Q: What stands out at this site on the Serratia RelE/ParE family toxin, from a type II toxin-antitoxin system?

A: A helix glutamate, flanked by greasy side chains, that takes hydrogen bonds from the backbone of the starting nanobody's CDR2 loop. All structures and binding outcomes here are computed, not measured.

Q: These are the sequences.

Target: MGFIANDNPLAARKMKLLIMEAVIPAARHPRLFRRGRVDGTHEIPLHPNYLLVYQVLETHIRVLRVLHACRQYP

Starting nanobody: QVQLQESGGGSVQPGGSLTLSCAASGYPFSDLTMGWFRQAPGKENEGVAAIFALSGLTTYADSVKGRFTISRDNAKDTVYLRMNSLKPEDTAIYYCASLVTDYERGIGYDYWGQGTQVTVSS

Modelled complex:
Amino acid sequence: MGFIANDNPLAARKMKLLIMEAVIPAARHPRLFRRGRVDGTHEIPLHPNYLLVYQVLETHIRVLRVLHACRQYP
Amino acid sequence: QVQLQESGGGSVQPGGSLTLSCAASGYPFSDLTMGWFRQAPGKENEGVAAIFALSGLTTYADSVKGRFTISRDNAKDTVYLRMNSLKPEDTAIYYCASLVTDYERGIGYDYWGQGTQVTVSS
């Protein structure tokens, strides 16, 4: 995911670190974070305005998307 | 090598409050993502709350949201769990945990305290 890197490489690096900060504990403790709207998904705050949505699978997690925190999603 | 020591556990009546503390040492505290986990008798360990080192954001299990608050004091190398409106279902051993993240390799190393008992009964 490099959307931010095209316009602001420093902001993209910060977002990557925030994503990794969230993903690593999620992978170790998949059900710690609140359930998402879609069954089988969870949400992690990355920033006041952004959420990470991931899915819990048998042996790992799968990151689905990063959303703006105010947006609705299915 | 992170060392963690919980304190503040005890017995309270339903509706009561407790605050747990966890003192950390052996690693720069401001770099640690901190969490609280609990294990009730006969149940699996579950996450309760976490506070992220880099973002400073918090997250909670659905079962405790609105009742529990995690916070940290980087000057005292301590993380707290303030527990209000306690229920018998909150009875468990509560563990402080920390995460050291190797961002280059994309892996984490968990460190755990010894646990502190919280009992909610009349």

How are residues numbered?

A: Sequentially along each chain, without an antibody scheme, making that glutamate Glu21. Changed residues are always the binder's, and those they touch are the target's. Each trial is compared with the incumbent, the best design so far.

Q: Trial 1 changes threonine 33 to tyrosine in CDR1 and leucine 57 to valine in CDR2. Thr33 grazes Glu21; Leu57 rests on Pro45, Leu46 and His47. Is this a weaker or stronger partner?

A: Weaker, the predictions say, with no reliable pose. Tyrosine may crowd Glu21, or valine may cover less of the strand.

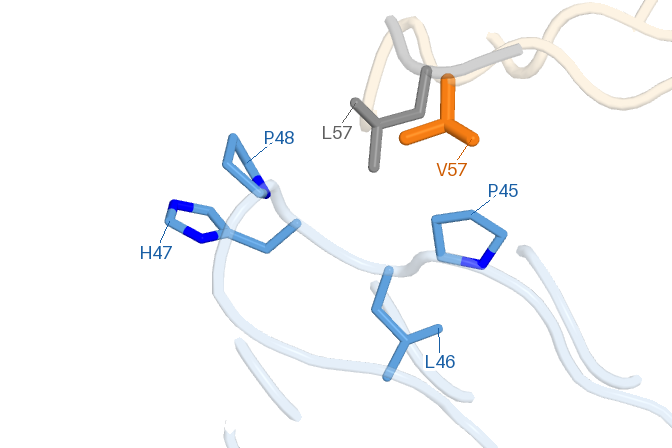
Leucine 57 to valine near Pro45, Leu46 and His47, with the old side chain gray, the new orange and target residues blue. Only one of the repeated predictions is pictured each time, with dashes for its possible hydrogen bonds; the text follows the consensus of the predictions, so the two can differ.

Q: Trial 2 changes leucine 54 to phenylalanine and threonine 58 to isoleucine, in CDR2. Leu54 contacts Leu17, Leu18 and Glu21; Thr58 brushes Pro45. Is this predicted to bind better?

A: No, predicted worse, and its placement is uncertain. A rigid ring may fit this helix face poorly.

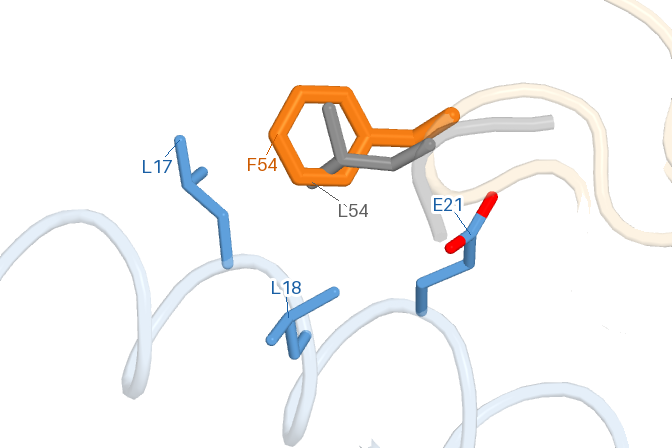
Leucine 54 to phenylalanine beside Leu17, Leu18 and Glu21.

Q: Trial 3 changes phenylalanine 52 to leucine in CDR2, plus glycine 108 to glutamine and aspartate 110 to alanine in CDR3. Phe52 touches Glu21, Phe33 and Ile44; Gly108 skims Ile24 and Arg28; Asp110 salt-bridges Arg28 and hydrogen-bonds His29. Does binding strengthen?

A: No, predicted binding weakens sharply, with no dependable pose. Alanine cannot make either polar bond, one plausible cause.

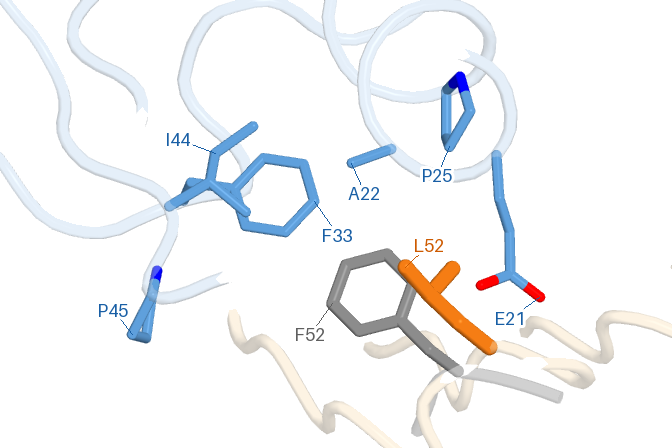
Phenylalanine 52 to leucine near Glu21, Phe33 and Ile44.

Q: Trial 4 changes threonine 58 to valine and aspartate 110 to glutamate, the residues meeting Pro45 and the Arg28–His29 pair respectively. What's the verdict?

A: Favorable: stronger predicted binding, making this the incumbent. Val58 has no lasting contact. Glu110 keeps both polar bonds and also leans on His29, so its extra reach may help.

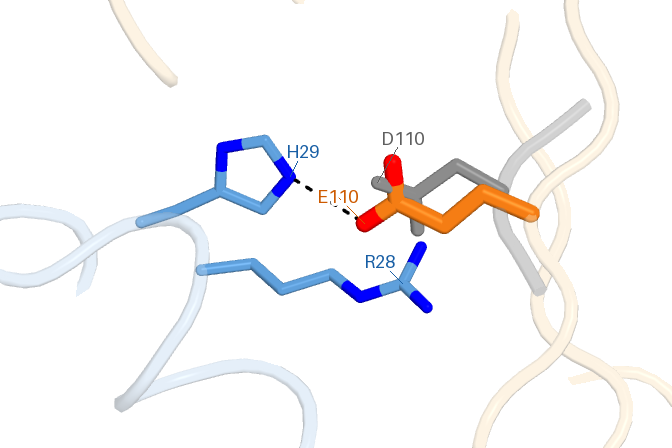
Aspartate 110 to glutamate beside Arg28 and His29.

Q: Trial 5 changes phenylalanine 52 to tyrosine, threonine 59 to glutamate in CDR2 and tyrosine 103 to aspartate in CDR3. Phe52 touches Glu21, Pro25 and Phe33; Thr59 touches Phe33; Tyr103 covers Leu17, Met20 and Glu21. Weaker or stronger?

A: Much weaker, as modelled, without a settled pose. Acids probably suit these greasy surfaces poorly, especially near Glu21.

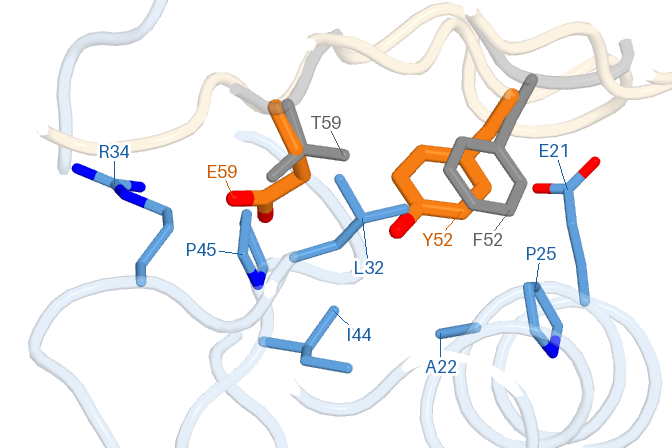
Phenylalanine 52 to tyrosine and threonine 59 to glutamate near Glu21, Pro25 and Leu32.

Q: Trial 6 changes leucine 54 to asparagine, leucine 57 to isoleucine and tyrosine 103 to tryptophan. Leu54 lies on Leu17 and Leu18, Leu57 on Pro45, and Tyr103 on Leu17, Met20 and Glu21. Is this the better binder?

A: No, predicted far worse, with no trustworthy pose. Polar asparagine against two leucines is one suspect, tryptophan's bulk another.

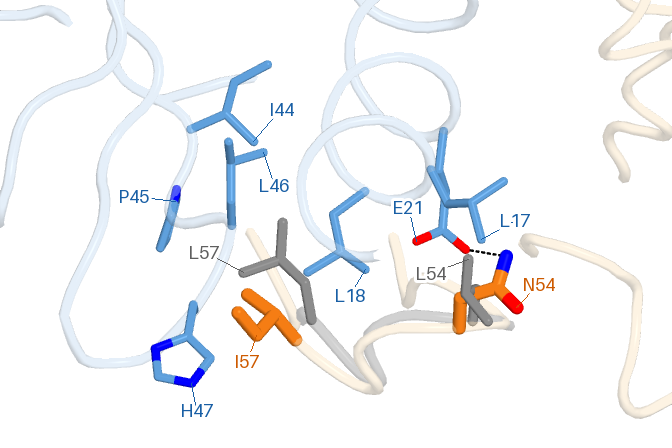
Leucine 54 to asparagine and leucine 57 to isoleucine near Leu17, Leu18 and Pro45.

Q: Trial 7 changes serine 55 to tyrosine in CDR2 and isoleucine 107 to valine in CDR3. Ser55 hydrogen-bonds Glu21 through backbone and side chain; Ile107 grazes Ile24. Does stronger binding result?

A: No, predicted binding weakens. Tyr55 hydrogen-bonds Lys14 and reaches Leu18, His47 and Pro48, while Val107 still grazes Ile24. The new contacts may not repay Ser55's lost bonds to Glu21.

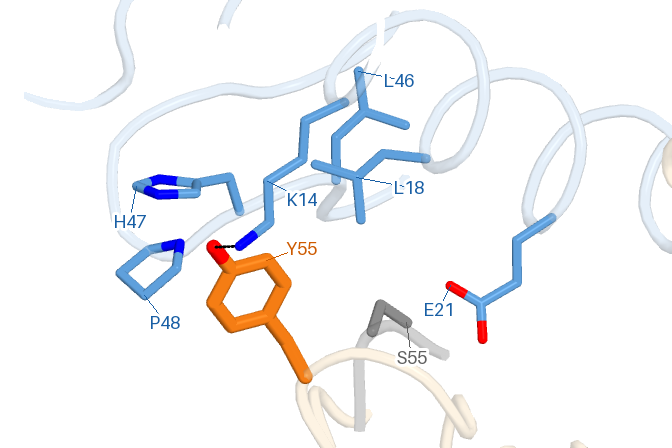
Serine 55 to tyrosine among Lys14, Leu18, Glu21 and His47.

Q: Trial 8 changes isoleucine 107 to threonine, at the edge of Ile24, and glutamate 110 to aspartate, against Arg28 and His29. What's the verdict?

A: Unfavorable: weaker predicted binding. Both positions keep their contacts and others appear elsewhere, so contacts don't explain it.

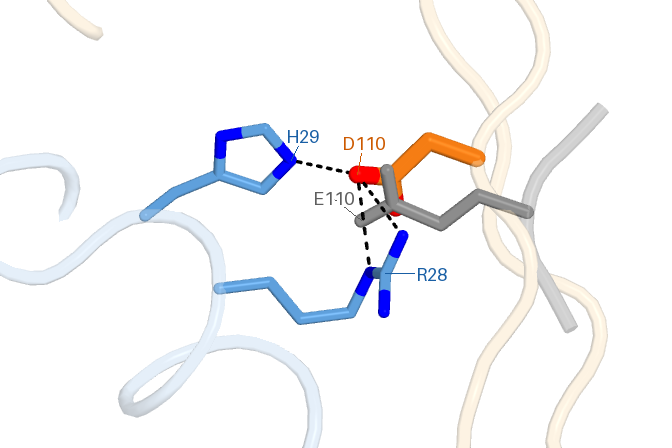
Glutamate 110 to aspartate beside Arg28 and His29.

Q: Trial 9 changes leucine 57 to valine, on Pro45, and again glutamate 110 to aspartate, at Arg28 and His29. Weaker or stronger?

A: Weaker, by prediction. Val57 still meets Pro45. Asp110 keeps its polar bonds but no longer leans on His29, again suggesting that length helps.

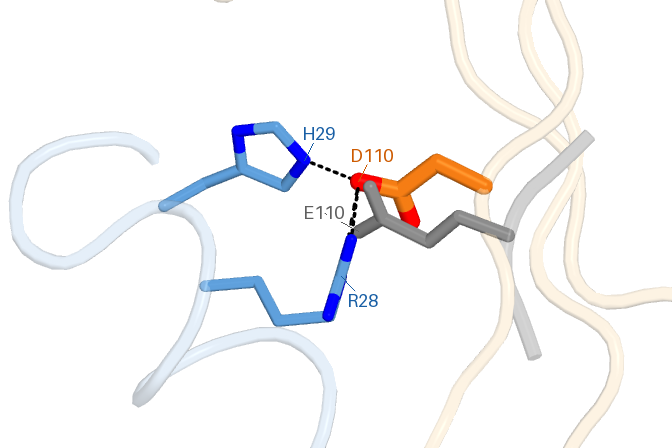
Glutamate 110 to aspartate with Arg28 and His29.

Q: Trial 10 changes phenylalanine 52 to valine and threonine 59 to isoleucine. Both original residues touch Phe33, and Phe52 also meets Glu21 and Pro25. Is this predicted to bind better?

A: No, predicted far worse, and no clear pose emerges. Valine may be too short to span these residues.

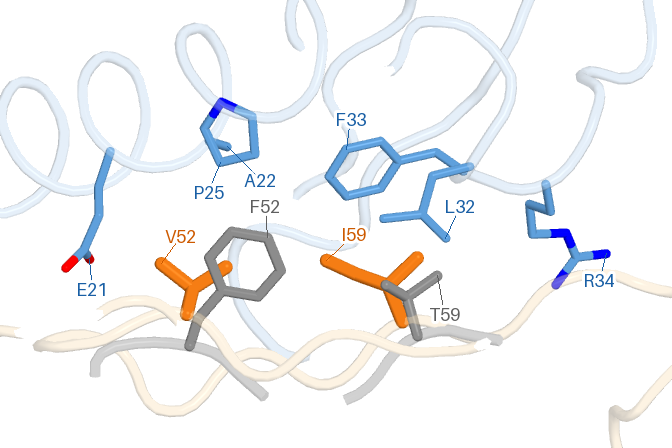
Phenylalanine 52 to valine and threonine 59 to isoleucine near Glu21, Pro25 and Phe33.

Q: Trial 11 changes leucine 54 to isoleucine and threonine 59 to serine. Leu54 sits on Leu17 and Leu18, its backbone bonded to Glu21; Thr59 touches Phe33. Does binding strengthen?

A: No; predicted binding roughly matches the incumbent, which stays. Ile54 retains Leu18 and the backbone bond, and Ser59 retains Phe33. Similar chemistry seems tolerated.

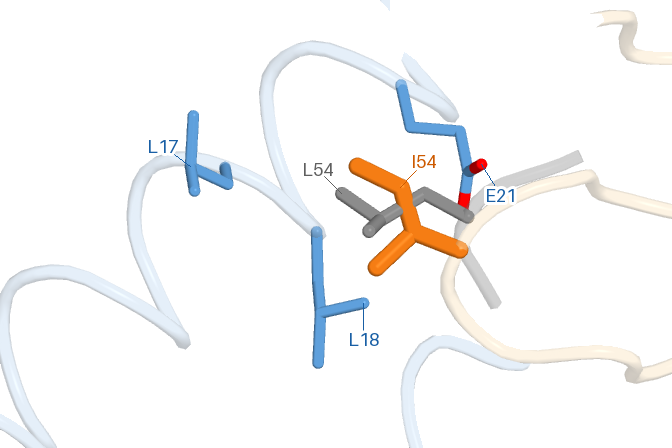
Leucine 54 to isoleucine beside Leu17, Leu18 and Glu21.

Q: Trial 12 changes phenylalanine 52 to lysine, serine 55 to glycine and, in CDR3, glycine 106 to threonine. Phe52 touches Glu21, Pro25 and Phe33; Ser55 bonds Glu21; Gly106 skims Met20 and Ile24. What's the verdict?

A: Unfavorable: much weaker predicted binding and no convincing pose. Despite Glu21 nearby, lysine may bury its charge in nonpolar surroundings, and glycine may loosen the loop.

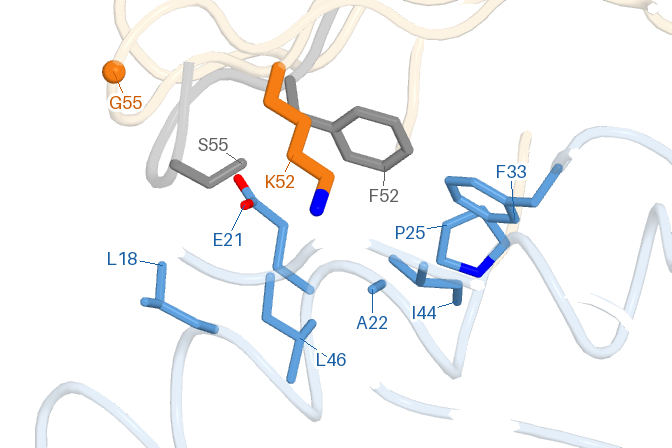
Phenylalanine 52 to lysine and serine 55 to glycine near Glu21 and Phe33, with the variant laid onto the earlier design's pose.

Q: Trial 13 changes phenylalanine 52 to leucine, against Glu21, Pro25 and Phe33, and valine 100 to leucine, a CDR3 position without steady contact. Weaker or stronger?

A: Stronger, as modelled, and the new incumbent. Leu52 meets Glu21, Ala22 and Phe33, while the binder's Ala50 and Thr59 gain contacts with the target's Leu32. Leu100 makes no steady contact but might shape its loop. Leu52 alone evidently does not explain trial 3.

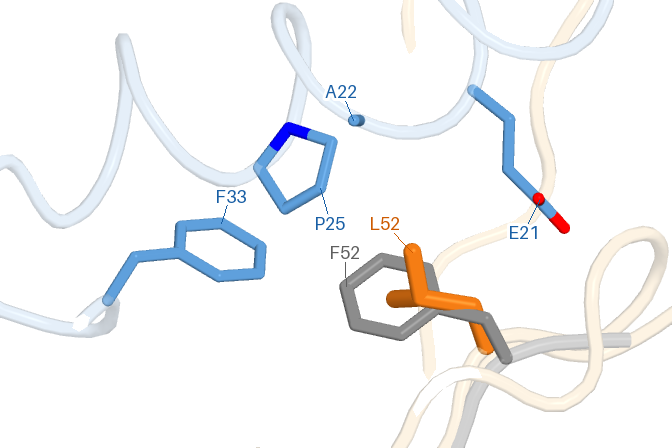
Phenylalanine 52 to leucine among Glu21, Ala22, Pro25 and Phe33.

Q: Trial 14 changes leucine 99 to tyrosine and leucine 100 to valine, in CDR3. Leu99 rests on Ile24 and Pro25; Leu100 has no regular partner. Is this the better binder?

A: No, predicted far worse. Tyr99 leaves Ile24, keeps Pro25 and hydrogen-bonds His29; Val100 stays out of contact. That hardly explains so large a drop, which may arise within the loop.

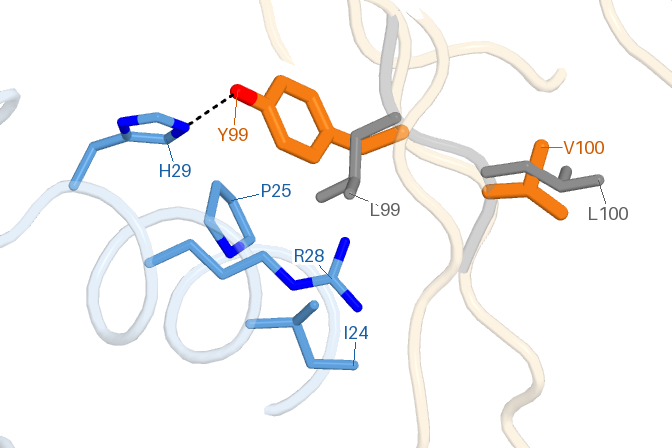
Leucine 99 to tyrosine and leucine 100 to valine near Ile24, Pro25 and His29.

Q: Trial 15 changes leucine 52 to phenylalanine and, in CDR3, tyrosine 109 to phenylalanine. Leu52 touches Glu21, Ala22 and Phe33; Tyr109 brushes Arg28. Does stronger binding result?

A: No, predicted binding weakens greatly. Phe52 trades Ala22 for Ile44, Phe109 loses touch with Arg28, and the target's Leu32 loses its recent contacts. Either change could be responsible.

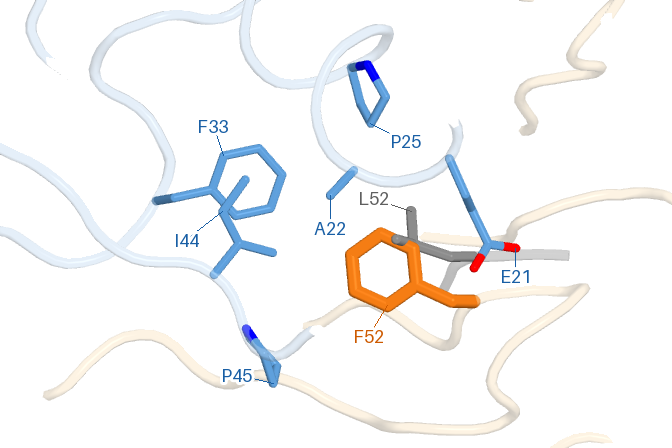
Leucine 52 to phenylalanine near Ala22, Phe33 and Ile44.

Q: Trial 16 changes tyrosine 103 to glycine and glutamate 110 to aspartate. Tyr103 covers Leu17, Met20 and Glu21; Glu110 holds Arg28 and His29. What's the verdict?

A: Unfavorable: far weaker predicted binding. Gly103 makes no steady contact, and Asp110 keeps Arg28 but loses His29. Both losses probably matter.

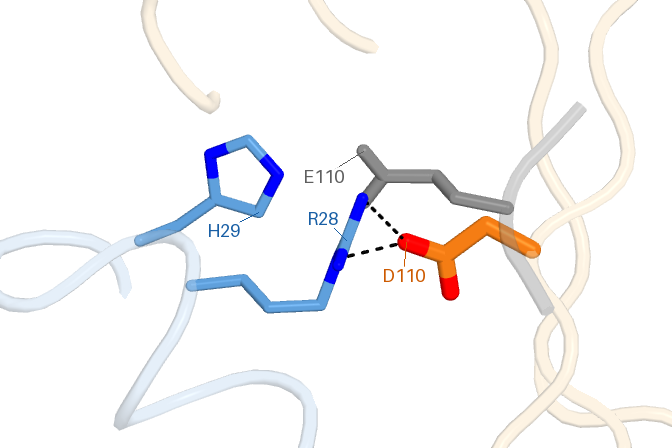
Glutamate 110 to aspartate near Arg28 and His29.

Q: Trial 17 changes alanine 50 to threonine in CDR2, leucine 52 to phenylalanine and leucine 99 to tyrosine. Ala50 touches Leu32; Leu52 touches Glu21, Ala22 and Phe33; Leu99 touches Ile24 and Pro25. Weaker or stronger?

A: Stronger, the predictions say, so it becomes the incumbent. Thr50 grazes Leu32 and Phe33, Phe52 adds Ile44, and Tyr99 keeps both partners while hydrogen-bonding His29. Phe52 and Tyr99 each appear in earlier losing variants, so their value seems to depend on their neighbors.

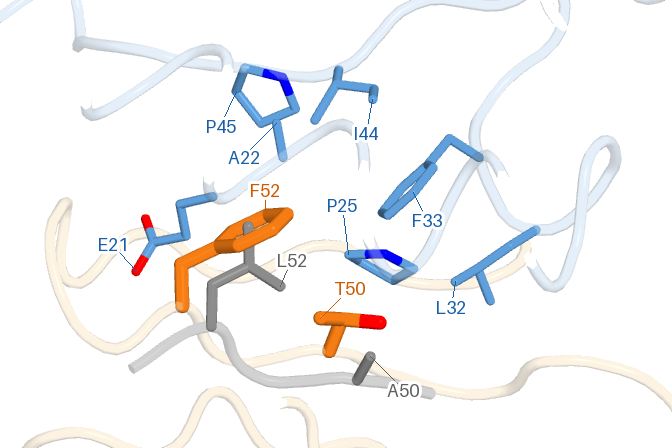
Leucine 52 to phenylalanine and alanine 50 to threonine near Leu32, Phe33 and Ile44.

Q: Trial 18 changes threonine 50 to alanine and tyrosine 99 to phenylalanine. Thr50 grazes Leu32 and Phe33; Tyr99 touches Ile24 and Pro25 and bonds His29. Is this predicted to bind better?

A: No, predicted far worse. Ala50 grazes the same residues, while Phe99 loses Ile24 and, lacking a hydroxyl, the His29 bond. That bond may matter here, though position 50 could contribute.

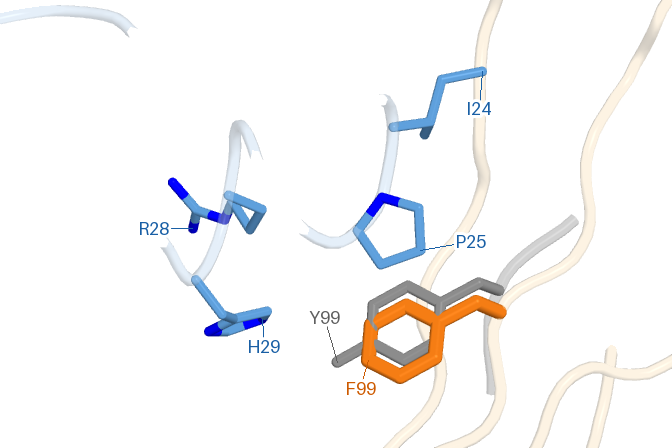
Tyrosine 99 to phenylalanine beside Ile24, Pro25 and His29.

Q: Which design is best overall?

A: That of trial 17, predicted to bind far better than the start, with a confidently modelled interface. It carries forward Thr50, Val58, Tyr99, Leu100 and Glu110.

Its sequence: QVQLQESGGGSVQPGGSLTLSCAASGYPFSDLTMGWFRQAPGKENEGVATIFALSGLVTYADSVKGRFTISRDNAKDTVYLRMNSLKPEDTAIYYCASYLTDYERGIGYEYWGQGTQVTVSS

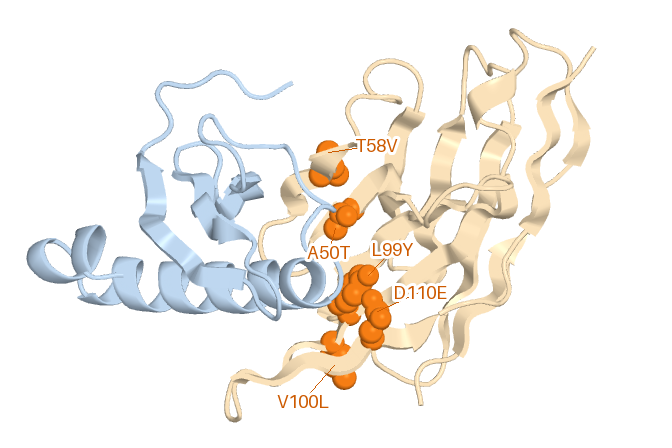
The whole final complex, target pale blue and binder pale orange, with side chains differing from the start as orange spheres.

Q: What does this target want from a binder?

A: The predictions favor surrounding the target's Glu21 with hydrogen bonds from the binder's Thr33 and the backbone of positions 53 to 55. Around it they favor nonpolar packing: phenylalanine or leucine at 52 against Phe33, leucine or isoleucine at 54 against Leu18, leucine at 57 on Pro45, and tyrosine at 103 over Leu17 and Met20. At Arg28 and His29 they favor glutamate at 110, with tyrosine at 99 when accompanied by Thr50, Phe52 and Leu100.

They disfavor charges on the greasy patches, valine at 52, tyrosine at 55, and shortening residue 103 or 110. Every trial combines changes, so these preferences remain inferences, and extra contacts alone do not ensure better predicted binding.